# Fitting antibody loops to a DnaA N-terminal domain

How can an antibody cover a protein surface where oily and charged side chains lie side by side? Burying nonpolar groups releases ordered water, but burying a polar group is costly unless it finds a new partner. That is the problem at this helix-and-strand site on the DnaA N-terminal domain-containing protein of Bradyrhizobium erythrophlei.

Target sequence: MLPTKAQQQAIEAKLNFVLGADTYDRWFLGFACGGLTDDTVEVFVKDGDTAAVVGTEYSWHVAVIVENVLKKPVKRVNVLSKDTSQAR

Starting antibody Fv: VH: EVQLLESGPELVRLGASVKVSCKASGYPFKRYFMYWVKQSHGKSLEWIGYIYIVIDYASYNQKFKGKATLTVDKSSSTAFMHLNSLTSEDSAVYYCARFFMVGGGLEIELYWGQGTSVTVSS VL: DIVMTQAAPSVPVTPGESVSISCRSSKSLVDYSGLVNLYWFLQRPGQSPQLLIYRASIRYSGVPDRFSGSGSGTAFTLRISKVEAEDVGVYYCMQSVQLPITFGGGTKLDVK

This is the structural model for those sequences.
Amino acid sequence: MLPTKAQQQAIEAKLNFVLGADTYDRWFLGFACGGLTDDTVEVFVKDGDTAAVVGTEYSWHVAVIVENVLKKPVKRVNVLSKDTSQAR
Amino acid sequence: EVQLLESGPELVRLGASVKVSCKASGYPFKRYFMYWVKQSHGKSLEWIGYIYIVIDYASYNQKFKGKATLTVDKSSSTAFMHLNSLTSEDSAVYYCARFFMVGGGLEIELYWGQGTSVTVSS
Amino acid sequence: DIVMTQAAPSVPVTPGESVSISCRSSKSLVDYSGLVNLYWFLQRPGQSPQLLIYRASIRYSGVPDRFSGSGSGTAFTLRISKVEAEDVGVYYCMQSVQLPITFGGGTKLDVK
Repeated sequence: MLPTKAQQQAIEAKLNFVLGADTYDRWFLGFACGGLTDDTVEVFVKDGDTAAVVGTEYSWHVAVIVENVLKKPVKRVNVLSKDTSQAR
Repeated sequence: EVQLLESGPELVRLGASVKVSCKASGYPFKRYFMYWVKQSHGKSLEWIGYIYIVIDYASYNQKFKGKATLTVDKSSSTAFMHLNSLTSEDSAVYYCARFFMVGGGLEIELYWGQGTSVTVSS
Repeated sequence: DIVMTQAAPSVPVTPGESVSISCRSSKSLVDYSGLVNLYWFLQRPGQSPQLLIYRASIRYSGVPDRFSGSGSGTAFTLRISKVEAEDVGVYYCMQSVQLPITFGGGTKLDVK
């Protein structure tokens, strides 16, 4: 399932709040949830370097915030990069 | 320096409840998760759950839903685990821990409490 | 749930010898970024667990060179070369690719 626009905005707001604006702007600017299927959330970030950092350092922050907003279990997070040829 | 100091040993009766505390120091407590892990005597480690302190939100291993409740007191930098309806199978050492679980970030830091022994007697 | 299996409950070893400890997972521990979410811990008698290896093969800060990890996918090995008496304890593998976080059953290193 895809989050609604209001749910996406709530996820972004909560992540910004818990991480602080500098961290959020560094790693989560342009962040989008792609969907929640079989307790796995896909999320999109700007490029591959960002995906590596978010996947290694912030994935459980993403998991708990998405679970909190969507009221559905999140057991796994897949962090994907947006197309880097278009990210500029 | 990071320290996690757990409460002392507990001897409790069947059917009672127990609350284990974990006082944290040396780091910004609210910014982190606190993890709880059970180790039955001579057996492996089991993840109970974690609490994301800044939003006071706990996520549990399904096995421990209804058995364990995780809470925090942000003002005292103390995490708590409450176990209800104790049986002999709840006799174990319980650890609090601060660590990252999905790979290492730029810096991996793992700190464990010293463990709290809980013994359930008839 | 991902089941973590350490088939050997104990391994006897003489100081100065090398030993390998195996761990298998019921599902791949490779995340979407291609990183392996496998950890090795040592628990010495009477102590809390301590991290040895993360990402299957990377030694944690301060861990001696005699500890090394290898493997990918679902099969992993911790190797201890030139075992020392202080290496006695129980070794656990752990996965963090999905909840619930799960541990292997442990392998006791029985140093003579």

All structures and binding changes here come from computer prediction, not laboratory measurement. H: and L: mark heavy- and light-chain residues, numbered sequentially along each chain, and unprefixed residues belong to the target. Each candidate is built on and compared with the reference, the best design so far.

## 1. H:Y57E + H:G105P

What happens with glutamate in CDR-H2 and proline in CDR-H3?

Prediction: The pair is expected to reduce affinity sharply, with no reliable docked structure. In the reference, H:Y57 lies against helical V64, E67 and N68 and hydrogen-bonds to E67. Glutamate could repel E67, while proline could distort the loop near T56 and E57.

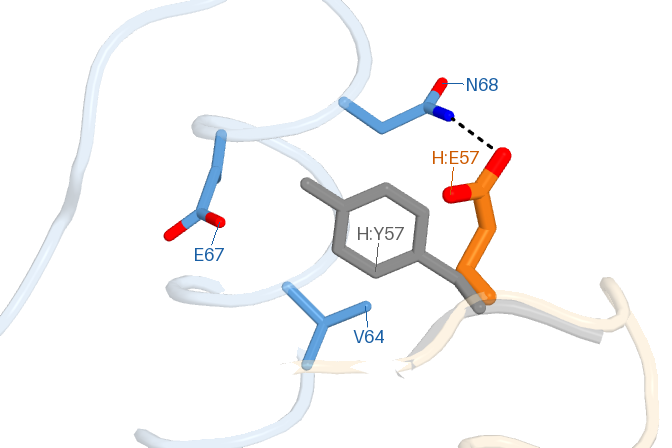
H:Y57E beside V64, E67 and N68, with the old side chain gray, the new one orange and target residues blue. Here and below, any dashes link polar atoms that lie close in one sampled model; the text goes by what most predictions agree on, which may be fewer bonds.

## 2. H:Y57L + L:S33V

How do aliphatic replacements for two hydroxyl-bearing residues fare?

Prediction: They are predicted to be severely damaging, and the binding mode becomes uncertain. Leucine cannot keep the hydrogen bond to E67. Valine adds branching in CDR-L1, where L:S33 only grazes A51 and V79. Either could be responsible.

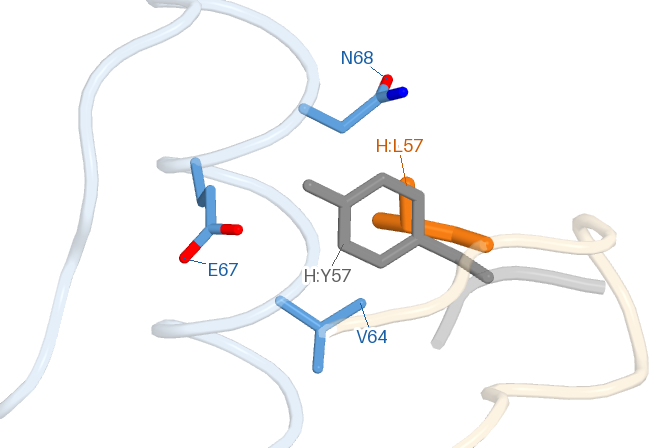
H:Y57L with V64, E67 and N68.

## 3. H:Y50V + H:Y57T

What follows from shrinking two CDR-H2 tyrosines?

Prediction: A large loss of affinity is expected, and no dependable complex emerges. H:Y50 only skirts W60 and V64, but removing its ring along with that of H:Y57 may leave this helix poorly covered.

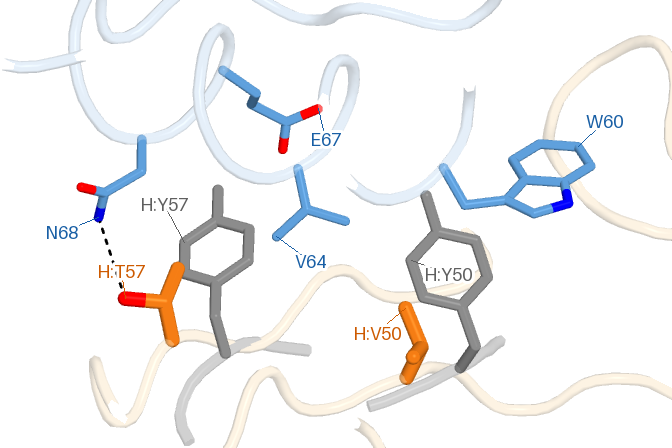
H:Y50V and H:Y57T near W60, V64, E67 and N68.

## 4. H:G105K + L:Y32W

What does extra bulk do in CDR-H3 and CDR-L1?

Prediction: The combination is predicted to be damaging. Tryptophan keeps the tyrosine's packing on strand residues N78 and L80 and adds a hydrogen bond to N78. Lysine merely brushes E57, without a salt bridge. These contacts do not explain the decline, though losing glycine's flexibility might.

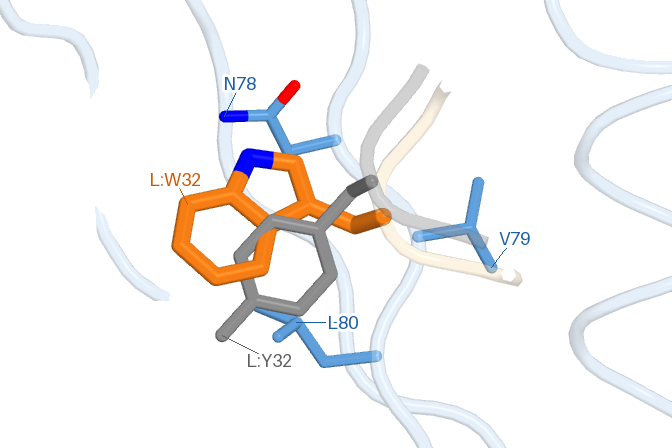
L:Y32W beside N78, V79 and L80.

## 5. H:F33N + L:Y32D

How does the design respond to small polar groups in both CDR1 loops?

Prediction: Affinity is expected to fall steeply, with no trustworthy placement of the antibody. In the reference, H:F33 rests on W60, H61 and V64, and L:Y32 covers N78 and L80. Losing both rings probably removes too much nonpolar surface.

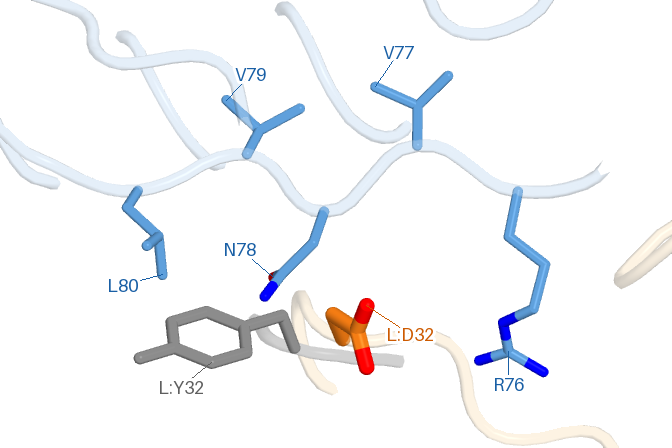
L:Y32D and the target stretch from R76 to L80.

## 6. H:V54K

What is the effect of lysine at this CDR-H2 position?

Prediction: This substitution alone is predicted to be severely damaging, leaving the docking unresolved. H:V54 sits against V18, so a long, charged side chain plausibly suits that oily spot less well.

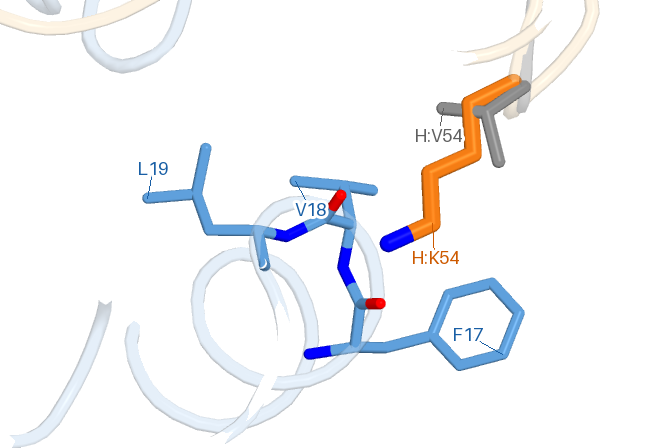
H:V54K overlaid on the reference pose near F17, V18 and L19.

## 7. H:G104N + L:Y32K

How do asparagine in CDR-H3 and lysine in CDR-L1 perform?

Prediction: They are expected to reduce affinity greatly, and no convincing complex forms. H:G104 lies at the edge of T56, where a side chain may crowd the loop. Lysine gives up the ring on N78 and L80 and might be repelled by nearby R76.

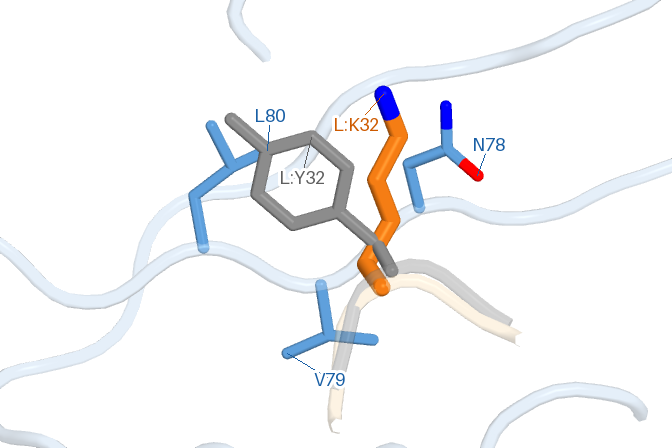
L:Y32K overlaid on the reference pose beside N78, V79 and L80.

## 8. H:Y57R

What does a positive charge do at H:57?

Prediction: Arginine is predicted to be highly damaging, with no reliable binding mode. A salt bridge to E67 looks plausible on paper, yet glutamate and arginine have now both fared poorly. The position may need nonpolar packing more than charge.

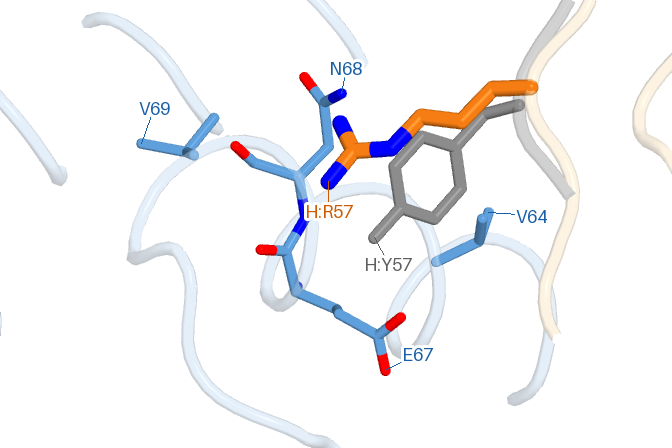
H:Y57R overlaid on the reference pose near V64, E67, N68 and V69.

## 9. H:Y57L + H:V102S

How does leucine at H:57 fare alongside serine in CDR-H3?

Prediction: The pair is expected to enhance affinity and becomes the reference. H:L57 packs on N68 without bonding to E67, and H:S102 only grazes E57. Meanwhile H:I55 gains contact with F17, V18 and I65, suggesting that CDR-H2 settles onto this hydrophobic patch.

Neither substitution can be credited alone. Since candidate 2 also carries H:Y57L, its poor result may reflect L:S33V or the absence of H:V102S.

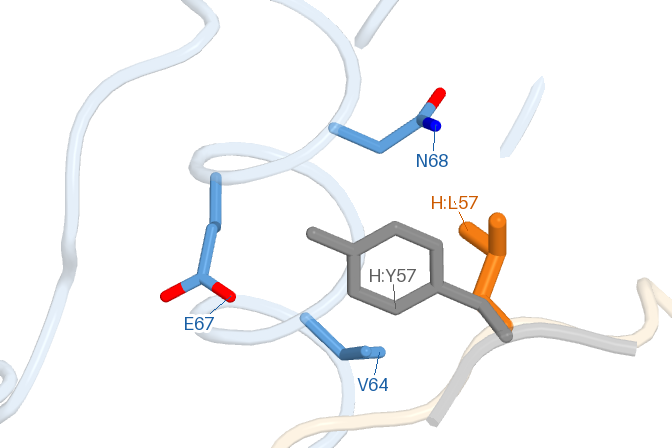
H:Y57L beside V64, E67 and N68.

## 10. H:G105N + L:Y32K

What happens when L:Y32K accompanies a different glycine substitution?

Prediction: A major drop in affinity is expected, and the antibody's position is again uncertain. As in candidate 7, the ring on N78 and L80 disappears together with a glycine near T56, so the two effects cannot be separated.

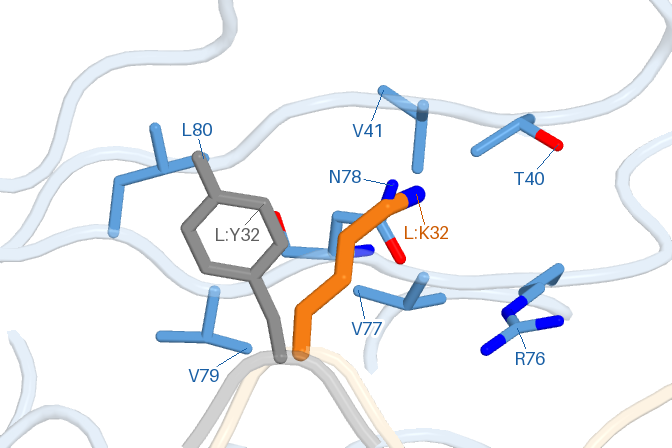
L:Y32K overlaid on the reference pose near T40, V41 and R76 through L80.

## 11. H:M101Q + L:V97L

What comes of changing both CDR3 loops this way?

Prediction: The result is predicted to be damaging, despite new contacts. Glutamine trades methionine's packing on T56 for a hydrogen bond to that residue's backbone and contact with E57. L:L97 packs on R76, which valine hardly reaches. The new bond may not repay the cost of desolvating an amide.

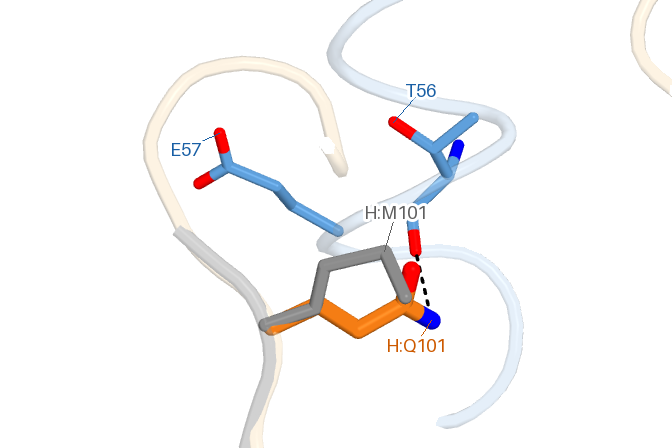
H:M101Q with T56 and E57.

## 12. H:I55L + L:V97L

How does L:V97L perform with a change of branching in CDR-H2?

Prediction: This pair is predicted to be advantageous and is carried forward in the reference. L:L97 again reaches R76, while H:L55 keeps V18 and I65 but lets go of F17. Elsewhere, H:L57 gains V64 and L:S33 hydrogen-bonds to the A52 backbone. A subtly better fit seems likely, though neither leucine is tested alone.

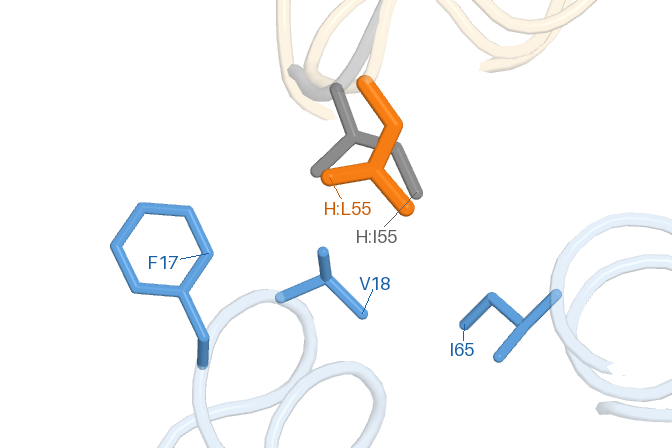
H:I55L among F17, V18 and I65.

## 13. H:M101Q + L:Y32N

What do amides accomplish at these CDR-H3 and CDR-L1 positions?

Prediction: Together they are expected to reduce affinity. L:N32 still packs on N78 and L80, but H:Q101 loses methionine's contact with T56 and only skims E57. With candidate 11, this casts suspicion on H:M101Q.

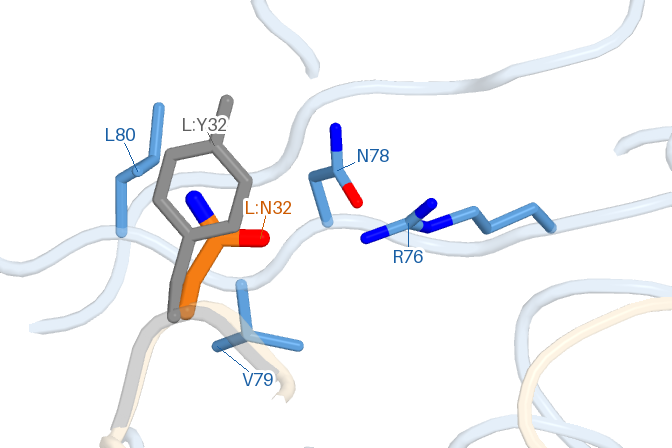
L:Y32N near R76, N78, V79 and L80.

## 14. L:S96P + L:L99V

How does CDR-L3 respond to proline and a shorter aliphatic side chain?

Prediction: These substitutions are predicted to be damaging. L:V99 keeps its packing and backbone hydrogen bond with K75, in a target loop, but no longer reaches W60. Proline, like serine, hardly meets W60. The bonds from H:G105 to E57 and L:S33 to A52 also vanish, suggesting a wider shift.

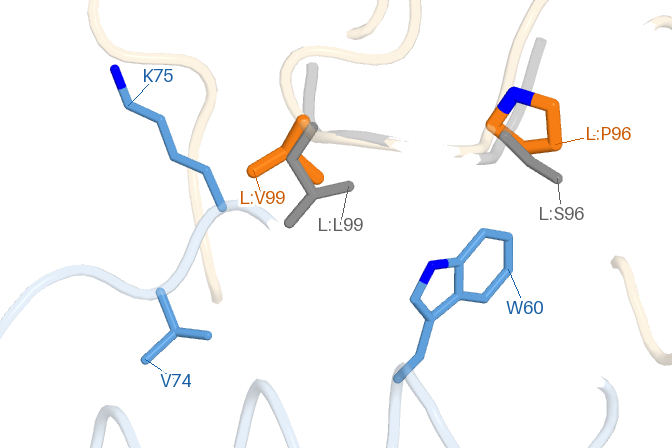
L:S96P and L:L99V near W60, V74 and K75.

## 15. H:Y52A + L:Q98V

What results from alanine in CDR-H2 and valine in CDR-L3?

Prediction: Affinity is expected to decline. Alanine gives up the tyrosine's packing on V18, H61 and V64, and H:L57 also leaves V64. L:V98 adds K75 to its R76 contact, H:V54 and H:L55 reach F17, and H:Y50 bonds to the W60 backbone. These gains apparently cannot replace a ring spanning the two helices.

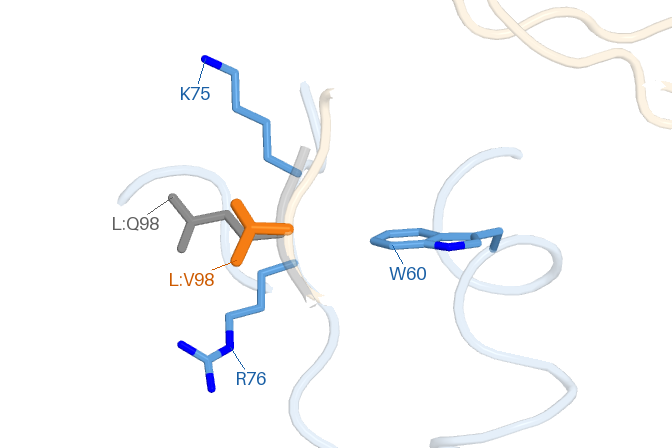
L:Q98V beside W60, K75 and R76.

## 16. H:Y35L

What does leucine in place of this CDR-H1 tyrosine do?

Prediction: It is expected to enhance affinity, and the reference adopts it. Tyrosine only grazes W60, whereas leucine packs against it. H:F99 and L:I101 also gain W60, although L:L99 loses it and H:Y50 leaves V64. This single substitution accounts for the gain, probably by letting the indole nestle between the chains.

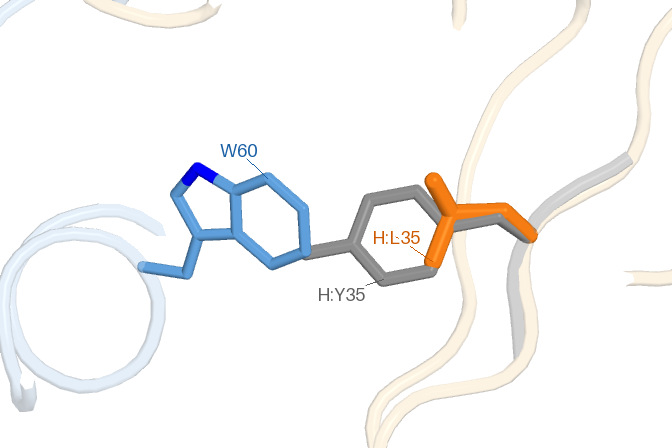
H:Y35L beside W60.

## 17. H:V54K + L:L35V

How does H:V54K fare in this background, with a shorter CDR-L1 side chain?

Prediction: The pair is predicted to be damaging, though unlike candidate 6 it retains a defined complex. Lysine packs on F17 and V18 and bonds to the F17 backbone, and L:V35 packs on T56, which leucine only skims. However, H:Y52 loses V64. Lysine can evidently be accommodated, but perhaps at a cost to neighboring packing.

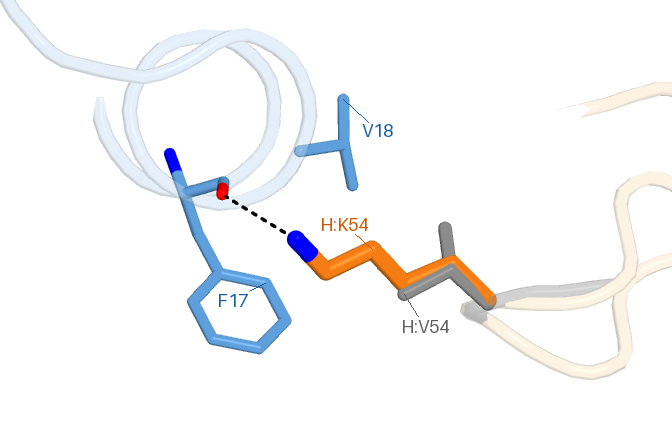
H:V54K with F17 and V18.

## 18. L:Y32N + L:Q98E

What is the effect of an amide in CDR-L1 and an acid in CDR-L3?

Prediction: They are predicted to be tolerated, with no clear change, so the reference stays. L:N32 retains N78 and L80, while L:E98 keeps its packing on R76 and adds a salt bridge. A ring at L:32 is therefore not indispensable here, although a gain from one substitution could mask a loss from the other.

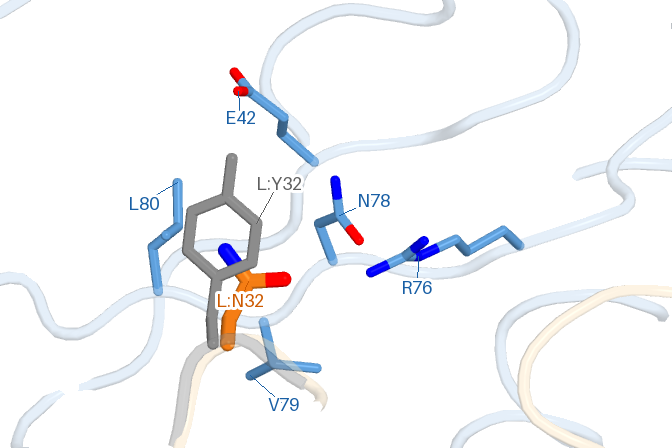
L:Y32N near E42, R76, N78, V79 and L80.

## What the target wants

The best design is candidate 16, carrying H:Y35L + H:I55L + H:Y57L + H:V102S + L:V97L. It has a confidently modelled interface and is predicted to bind far better than the starting antibody.

Final sequence: VH: EVQLLESGPELVRLGASVKVSCKASGYPFKRYFMLWVKQSHGKSLEWIGYIYIVLDLASYNQKFKGKATLTVDKSSSTAFMHLNSLTSEDSAVYYCARFFMSGGGLEIELYWGQGTSVTVSS VL: DIVMTQAAPSVPVTPGESVSISCRSSKSLVDYSGLVNLYWFLQRPGQSPQLLIYRASIRYSGVPDRFSGSGSGTAFTLRISKVEAEDVGVYYCMQSLQLPITFGGGTKLDVK

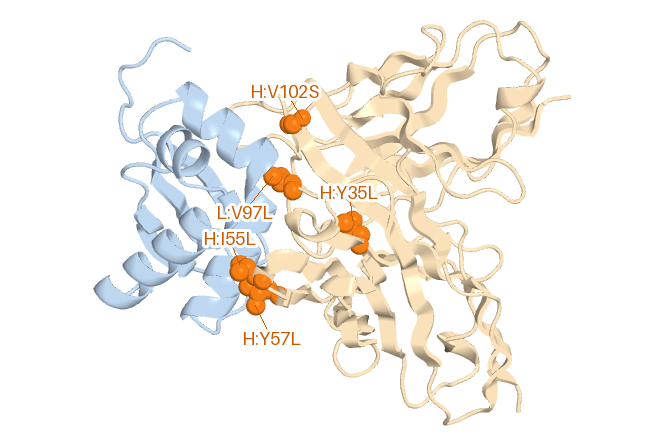
The final complex, with the target pale blue, the binder pale orange and side chains changed from the start as orange spheres.

The predictions favor close nonpolar packing on the helices. W60 is enclosed by H:F33, H:L35, H:Y50, H:F99 and L:I101, with leucine preferred to tyrosine at H:35. The rings of H:F33 and H:Y52 cover H61 and V64. Aliphatic residues suit the adjoining surface: H:V54 on V18, H:L55 on F17, V18 and I65, and H:L57 on V64 and N68.

In CDR-H3, they favor keeping H:M101 on T56 and glycines H:103 to H:105, whose backbones hydrogen-bond to E57. In the light chain, L:S33 bonds to the A52 backbone, L:L97 and L:Q98 pack on R76, and L:L99 pairs backbones with K75. L:32 covers N78 and L80 with tyrosine, or with asparagine when accompanied by L:E98.

The predictions argue against charge at H:54 or H:57. More tentatively, since these substitutions come in pairs, they disfavor charge at L:32, glutamine at H:101, replacing the CDR-H3 glycines and removing the rings at H:33 or H:52. An added hydrogen bond or salt bridge does not by itself ensure better predicted affinity.